Scientist: What is the target?

Colleague: A bacterial methylated-DNA--protein-cysteine methyltransferase, a kind of enzyme that repairs DNA by moving a methyl group from a damaged base onto its own cysteine.

Scientist: We are pairing it with an 86-residue minibinder.

The target sequence is: MMYHWIMDSPVGGLLLEGYDDRLHFIHFDASPPPIPHLGSKQAESPFREAIRQLSAYFSGELKTFSLDIHLEGTPFQLKVWQALREIPYGRTASYGDIARRIDNPRASRAVGGANHRNPLPIVIPCHRVIGADGRLVGFGGGITVKESLLNLEKAYLKGQNRA

The starting binder is: PSERLKKLAEELKKTFTNEEFDKELDKLLKDYEKGLQDDDEFLAALMNIIVKYVKKEDADKLEKILKKYGVREDDRKDVVKDVRKK

Backbone model:
């Protein structure tokens, strides 16, 4: 049975969707607003751990997610999304960097497409991929959300630096 | 799916006859027609198959076909360069 829940966040409402305590989708607030999967039931309890970790992320307390997730996509998409998970908090990589990491250096534009189609943004850090010139493209939540996430991570790293 | 990209793959099959090349392009076309790949994923996979099977001596012919179907200049030059290096 698929469930959904909307949580509040500094970047707007987040629509969470999942099955059997596994997180499947995060959707940013948008125009038009995201619609839950047909037949999914509204319930918070399947998402308690996801909400806890996402809340901790937005407060700067969590830098690495440890959620039980489910990913479906093309073999190419799955490789890209796995490579995204390796980008450290507060760091960025270019689309070309990701293409090289998956041993497909010709695929920078396709990496951008896969980045845009990431079903679990934030948890799989697609916002940490930027153009080689620093441009913010290929993000499904829009440039404003991407900037907010990058700035949040930068700010908490600076405020939490210790020797 | 783009008709231009499907026609590109079909012309490549006709031009560079090779049993394994044909099999890989057919599989790629099947996946593309089912919506399992977008245009950029299709092109990246196609370019990899081209480098694997198209012979060095056919590089100029390859470039003309890629240009005919509107493949971006940087992509054309990159893949043709790798074919010439074989």
């Amino acid at each position: 049975m698929m469930y959904h829940w909307i949580m509040d966040s500094p970047v707007g409402g987040l629509l969470l969707e999942g099955y059997d305590d596994r997180l499947h989708f995060i959707h940013f607030d948008a125009s038009p607003p995201p619609i839950p999967h047909l037949g999914s039931k509204q319930a918070e309890s399947p998402f308690r751990e996801a909400i806890r970790q996402l809340s901790a992320y937005f407060s700067g307390e969590l830098k690495t997610f440890s959620l039980d997730i489910h990913l479906e996509g093309t073999p190419f998409q799955l490789k890209v999304w796995q490579a995204l998970r390796e980008i450290p908090y507060g760091r960025t990589a270019s689309y070309g960097d990701i293409a090289r990491r998956i041993d497909n250096p010709r695929a920078s534009r396709a990496v951008g497409g896969a980045n845009h189609r990431n079903p679990l943004p934030i948890v799989i850090p697609c916002h940490r991929v930027i153009g080689a010139d620093g441009r913010l493209v290929g993000f499904g939540g829009g440039i404003t959300v991407k900037e907010s996430l990058l700035n949040l991570e930068k700010a908490y790293l600076k405020g939490q630096n210790r020797a | 799916p783009s008709e231009r990209l499907k026609k590109l793959a079909e012309e490549l099959k006709k031009t560079f006859t090779n049993e394994e090349f044909d099999k890989e392009l057919d599989k790629l076309l099947k996946d593309y027609e089912k919506g399992l790949q977008d245009d950029d994923e299709f092109l990246a996979a196609l370019m990899n198959i081209i480098v694997k099977y198209v012979k060095k001596e056919d590089a100029d012919k390859l470039e003309k076909i890629l240009k005919k179907y509107g493949v971006r200049e940087d992509d054309r030059k990159d893949v043709v360069k790798d074919v010439r290096k074989k």

Where do they meet?

Colleague: The target's site includes P75, F76, Q77, R109, A110 and R117 in helices, and T74, N104, R106 and A107 in loops. The binder faces it mainly with helices 3 and 5 and nearby loops. Every structure and binding change here is a computed prediction, not an observation.

Scientist: Each variant is compared with the baseline, the best design so far. Would the binder substitution R72->W hurt how it sticks?

Colleague: No, it should help, according to the prediction. R72, in a binder loop, lies against the target's R109, putting positive charges close together. Tryptophan keeps that contact without the charge, which plausibly relieves repulsion. The binder's V51 also settles against the target's R106. This variant becomes the baseline.

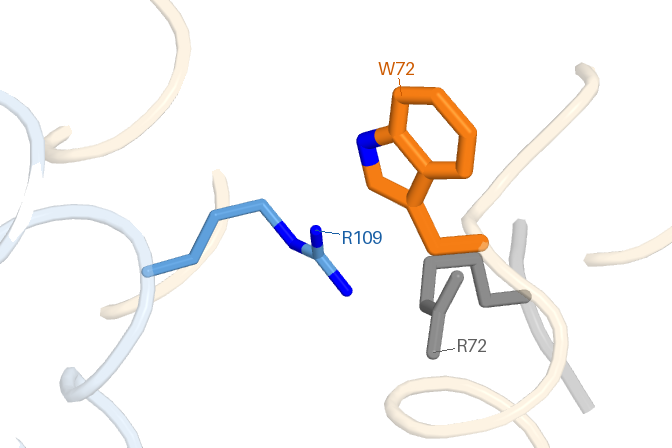
R72->W beside the target's R109, with the old side chain gray, the new one orange and target residues blue. In every panel, a dashed line is a polar contact in that particular model; the text counts only contacts that most of the models share.

Scientist: Does the variant with E41->D and W72->Y bind less well than the baseline?

Colleague: Yes, far less well in the prediction. In the baseline, E41 on binder helix 3 hydrogen-bonds to the target's T74 and rests against F76, while W72 touches R109. Both replacements are smaller, but the variant has no reliable placement on the target, so its contacts can't tell us which is responsible.

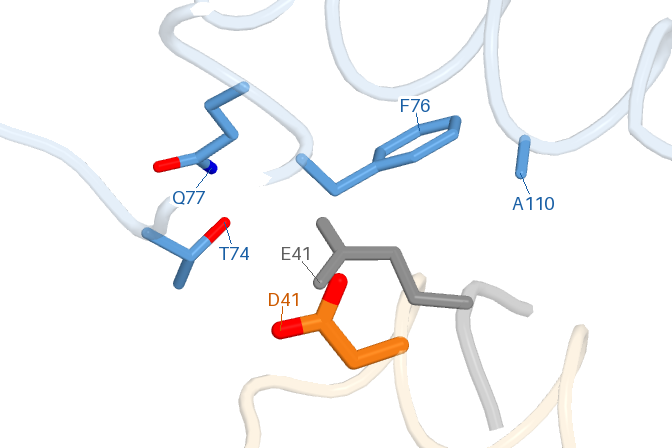
E41->D with the target's T74, F76, Q77 and A110.

Scientist: Would V79->W with D82->W strengthen the grip?

Colleague: No, the predicted grip weakens greatly. Both sit on binder helix 5, where V79 only grazes the target's R106 and D82 forms a salt bridge with it. No dependable binding arrangement emerges. Losing the acid or crowding the arginine with bulky rings could each explain that.

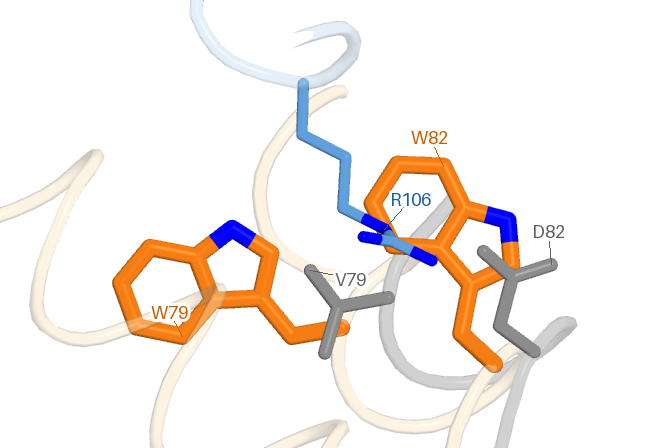
V79->W and D82->W with the target's R106.

Scientist: Which way do L43->E and V79->D together shift affinity?

Colleague: Upward; predicted affinity rises. L43 on helix 3 has no steady target contact, whereas E43 forms a salt bridge with R109. D79 lies against R106 and forms a salt bridge there. Matching acids to these arginines probably helps, though neither substitution can take the credit alone.

Nearby binder contacts rearrange too. E73 now touches R109, and R76 hydrogen-bonds to the backbone of R106, while coming close to the like charge of R109. W72 leaves R109, D78 loses its salt bridge to R106, and D82 keeps its bridge but nestles less closely. Both substitutions join the baseline.

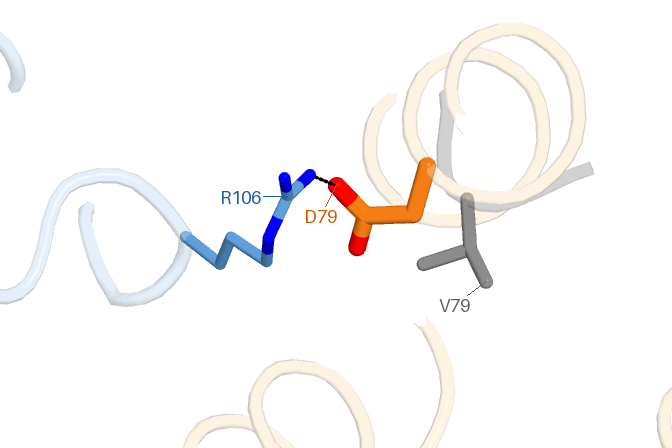
V79->D with the target's R106.

Scientist: How would you rate N48->R as a modification?

Colleague: Harmful, by the prediction. N48 on helix 3 hydrogen-bonds to the target's N104 and R106 and sits against R106. Arginine gives those up for a salt bridge with the target's D103. The small amide seems to suit this loop better than a long, positive side chain, so the baseline keeps N48.

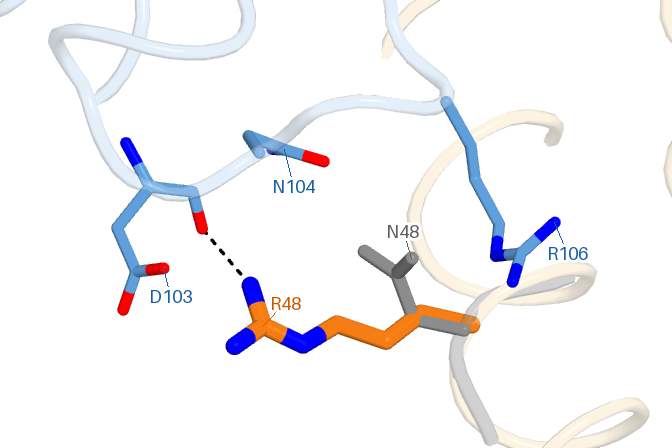
N48->R with the target's D103, N104 and R106.

Scientist: Would E41->M hurt how the binder sticks?

Colleague: Yes, it's predicted to hurt a great deal. E41 touches the target's T74 and F76 and hydrogen-bonds to T74. Methionine retains only the F76 contact. That suggests a greasy chain against the aromatic ring can't make up for losing the polar link to threonine.

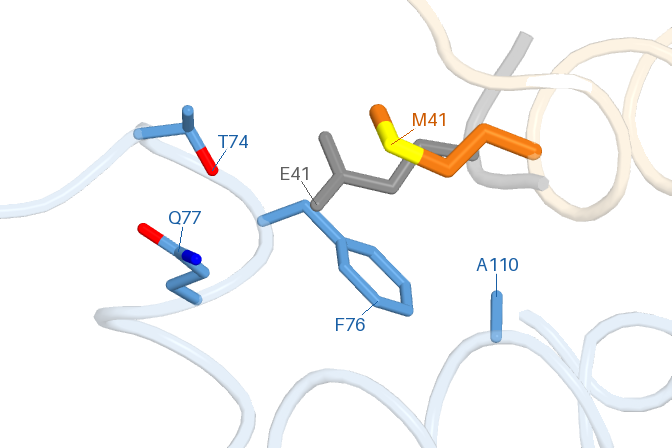
E41->M with the target's T74, F76, Q77 and A110.

Scientist: Does the variant with E41->D and V51->R bind less well than the baseline?

Colleague: Yes, it's predicted to bind much less well, with no trustworthy placement. It shortens the side chain that reaches T74, and replaces the helix 3 valine touching R106 with a positive charge. Either could be costly, and this pair doesn't separate them.

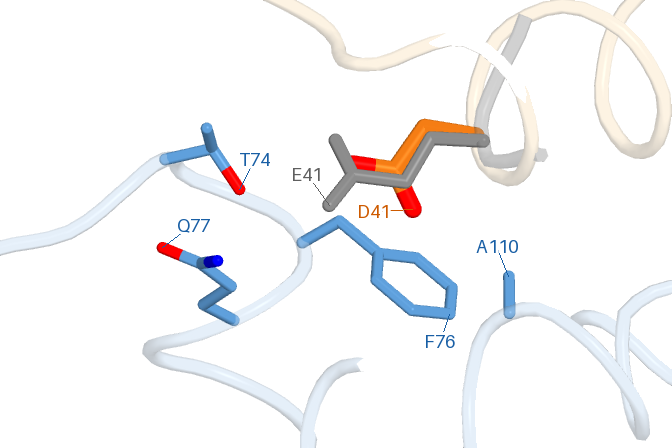
E41->D with the target's T74, F76, Q77 and A110, the variant overlaid on the earlier design's pose.

Scientist: Would E41->D alone strengthen the grip?

Colleague: No, it sharply weakens the predicted grip, again leaving the placement uncertain. Aspartate keeps the charge but is a methylene shorter, so it may be unable to reach T74 while lying against F76. Since this substitution is so damaging alone, the earlier pairs say little about W72->Y or V51->R.

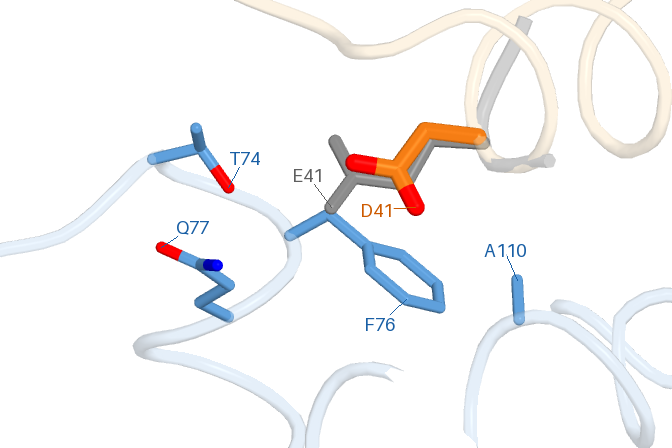
E41->D as a single substitution, with the target's T74, F76, Q77 and A110.

Scientist: Predict the direction of affinity for E41->F with R76->F.

Colleague: Downward; modelled affinity drops steeply. Phenylalanine side chains can't reproduce the hydrogen bond from the binder's E41 to T74, or an arginine's bond to the R106 backbone. Replacing R76 on helix 5 does remove a positive charge near R109, but without a credible bound structure the effects can't be untangled.

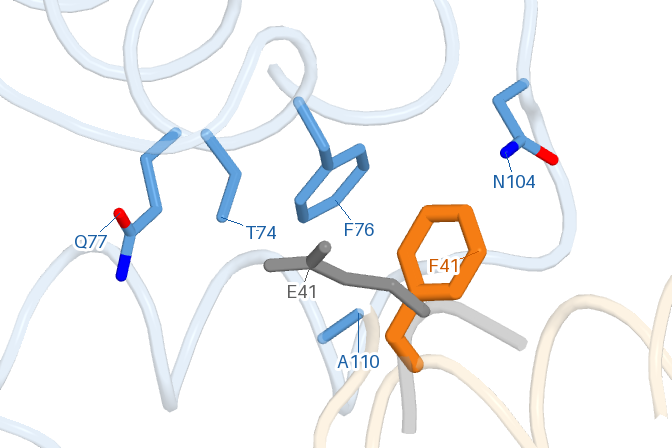
E41->F with the target's T74, F76, Q77, N104 and A110.

Scientist: How does E41->Q rate?

Colleague: Very harmful, the prediction says. Glutamine has nearly glutamate's shape and still touches F76, but it loses its hold on T74, hydrogen bond included. The binder's E73 also comes away from R109. Taken with aspartate and methionine, this suggests position 41 needs both glutamate's length and its carboxylate, a strong hydrogen-bond acceptor.

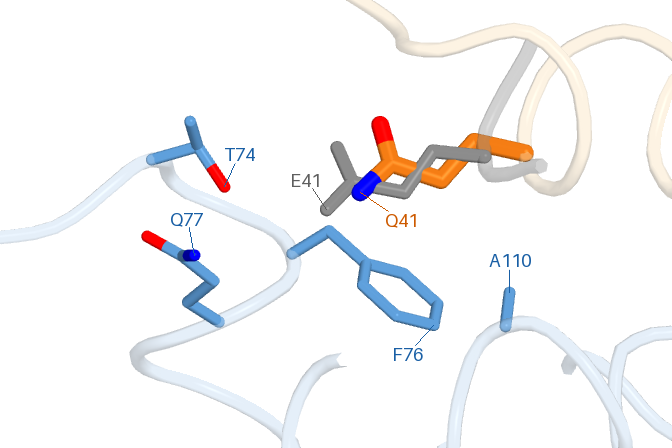
E41->Q with the target's T74, F76, Q77 and A110.

Scientist: Would L36->I with R76->Y hurt how the binder sticks?

Colleague: Yes, it's expected to hurt badly. L36, in a binder loop, just brushes the target's T74 and P75, while R76 bonds to the R106 backbone. The variant has no convincing position on the target. Both variants with a ring at binder position 76 fare poorly, so that bond may matter, but each carries another substitution.

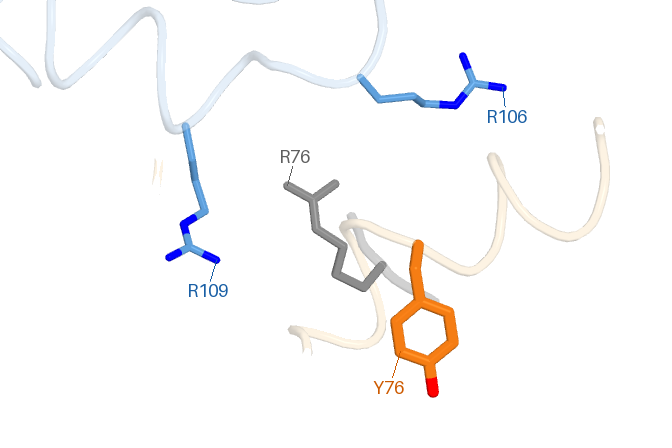
R76->Y with the target's R106 and R109.

Scientist: Does the D79->S variant bind less well than the baseline?

Colleague: Yes, far less well as modelled. Aspartate's close contact and salt bridge with R106 give way to a faint touch from the short, neutral serine. This isolates position 79, and suggests that charge pairing there is important in this baseline.

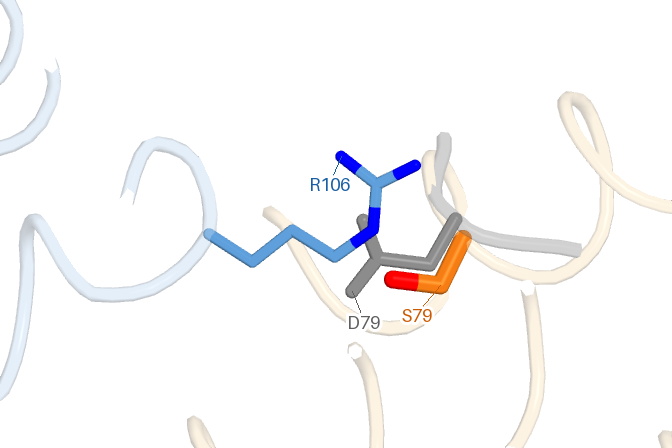
D79->S with the target's R106.

Scientist: Would N48->D with D82->Y strengthen the grip?

Colleague: No, the computed grip is much weaker, and the placement is unreliable. An acid at 48 might seem suited to R106, but aspartate lacks the hydrogen-bond donor of asparagine, which may be needed along the N104 and R106 loop. Tyrosine also removes the acid that D82 offers R106. Either change, or both, could be responsible.

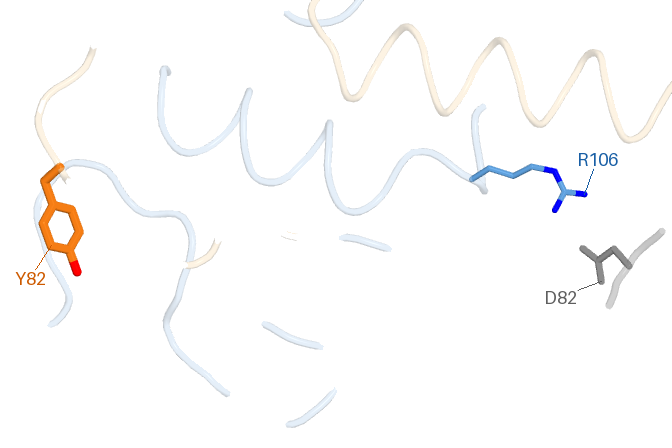
D82->Y with the target's R106, the variant overlaid on the earlier design's pose.

Scientist: Which way does D40->L move affinity?

Colleague: Upward; it's expected to rise. In the baseline, D40 on helix 3 touches the target's A110 and makes no salt bridge. Leucine lies against both A110 and R109. A nonpolar side chain probably suits alanine's methyl group and arginine's hydrocarbon stem better than an unpaired acid does. L40 joins the baseline.

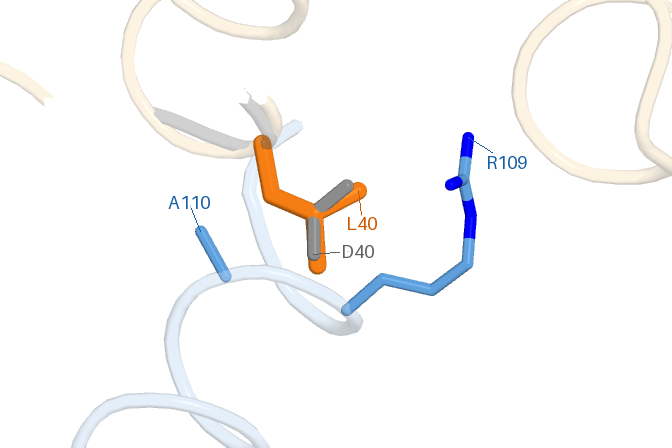
D40->L with the target's R109 and A110.

Scientist: How would you rate N48->A with D75->E?

Colleague: Strongly harmful in the prediction. Alanine loses the hydrogen bonds to N104 and R106, keeping only a slight touch on R106. On helix 5, D75 has a salt bridge with R109. The longer E75 instead lies along the target's R106, A107 and S108, hydrogen-bonding to the backbone from A107 to R109 and to the S108 side chain. The binder's E73 picks up a salt bridge with R109.

Those new contacts evidently aren't enough. Losing the N48 bonds would fit the result with N48->R, but this pair doesn't isolate the cause.

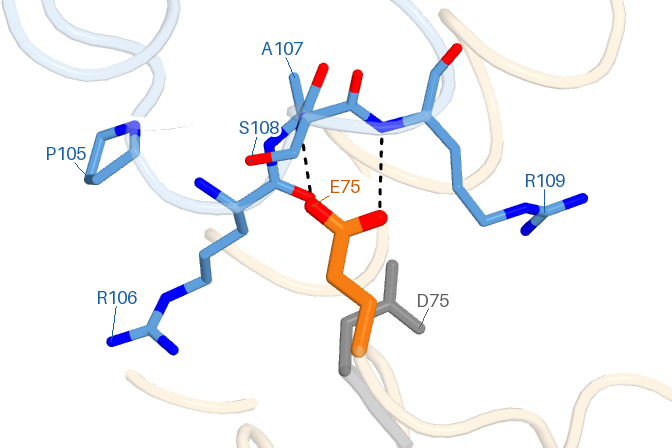
D75->E with the target's P105, R106, A107, S108 and R109.

Scientist: So which design is best overall?

Colleague: The one carrying R72->W, L43->E, V79->D and D40->L. Its predicted binding is far better than the starting design's, and its interface is modelled with confidence.

Its sequence is: PSERLKKLAEELKKTFTNEEFDKELDKLLKDYEKGLQDDLEFEAALMNIIVKYVKKEDADKLEKILKKYGVWEDDRKDDVKDVRKK

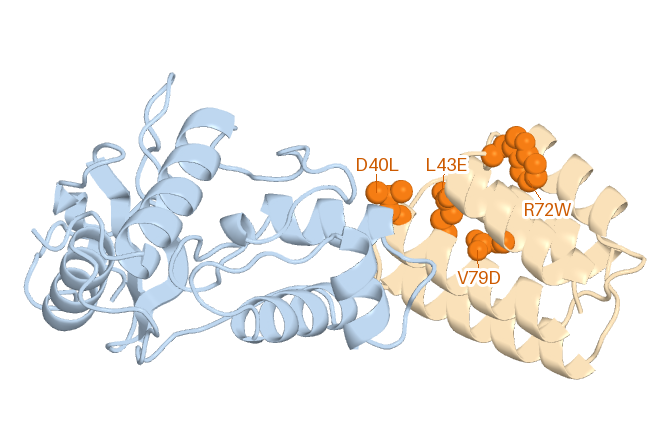
The whole final complex, with the target pale blue, the binder pale orange and the side chains that differ from the start as orange spheres.

Scientist: What does this target want from a binder?

Colleague: The predictions favor acids placed to pair with its arginines: binder D79 and D82 with R106, E43 and D75 with R109, and D38 with R117. They favor glutamate specifically at 41, bonding to T74 beside F76, and asparagine at 48, bonding to N104 and R106. Nonpolar side chains fill in between, with L40 against R109 and A110, A44 against A107, and V51 against R106. Of these, D38 and A44 are never varied, and positions 43, 51, 75 and 82 change only in pairs.

They argue against shortening or neutralizing E41, stripping the charge from D79, or trading away the hydrogen bonds of N48. Rings at binder positions 76, 79 and 82 look unpromising, though that evidence also comes from pairs. Removing the positive charge at 72 is favored, even though W72 ends with no steady target contact. R76 stays despite also being near R109, so a like charge may be tolerable where it brings a hydrogen bond to the target's backbone.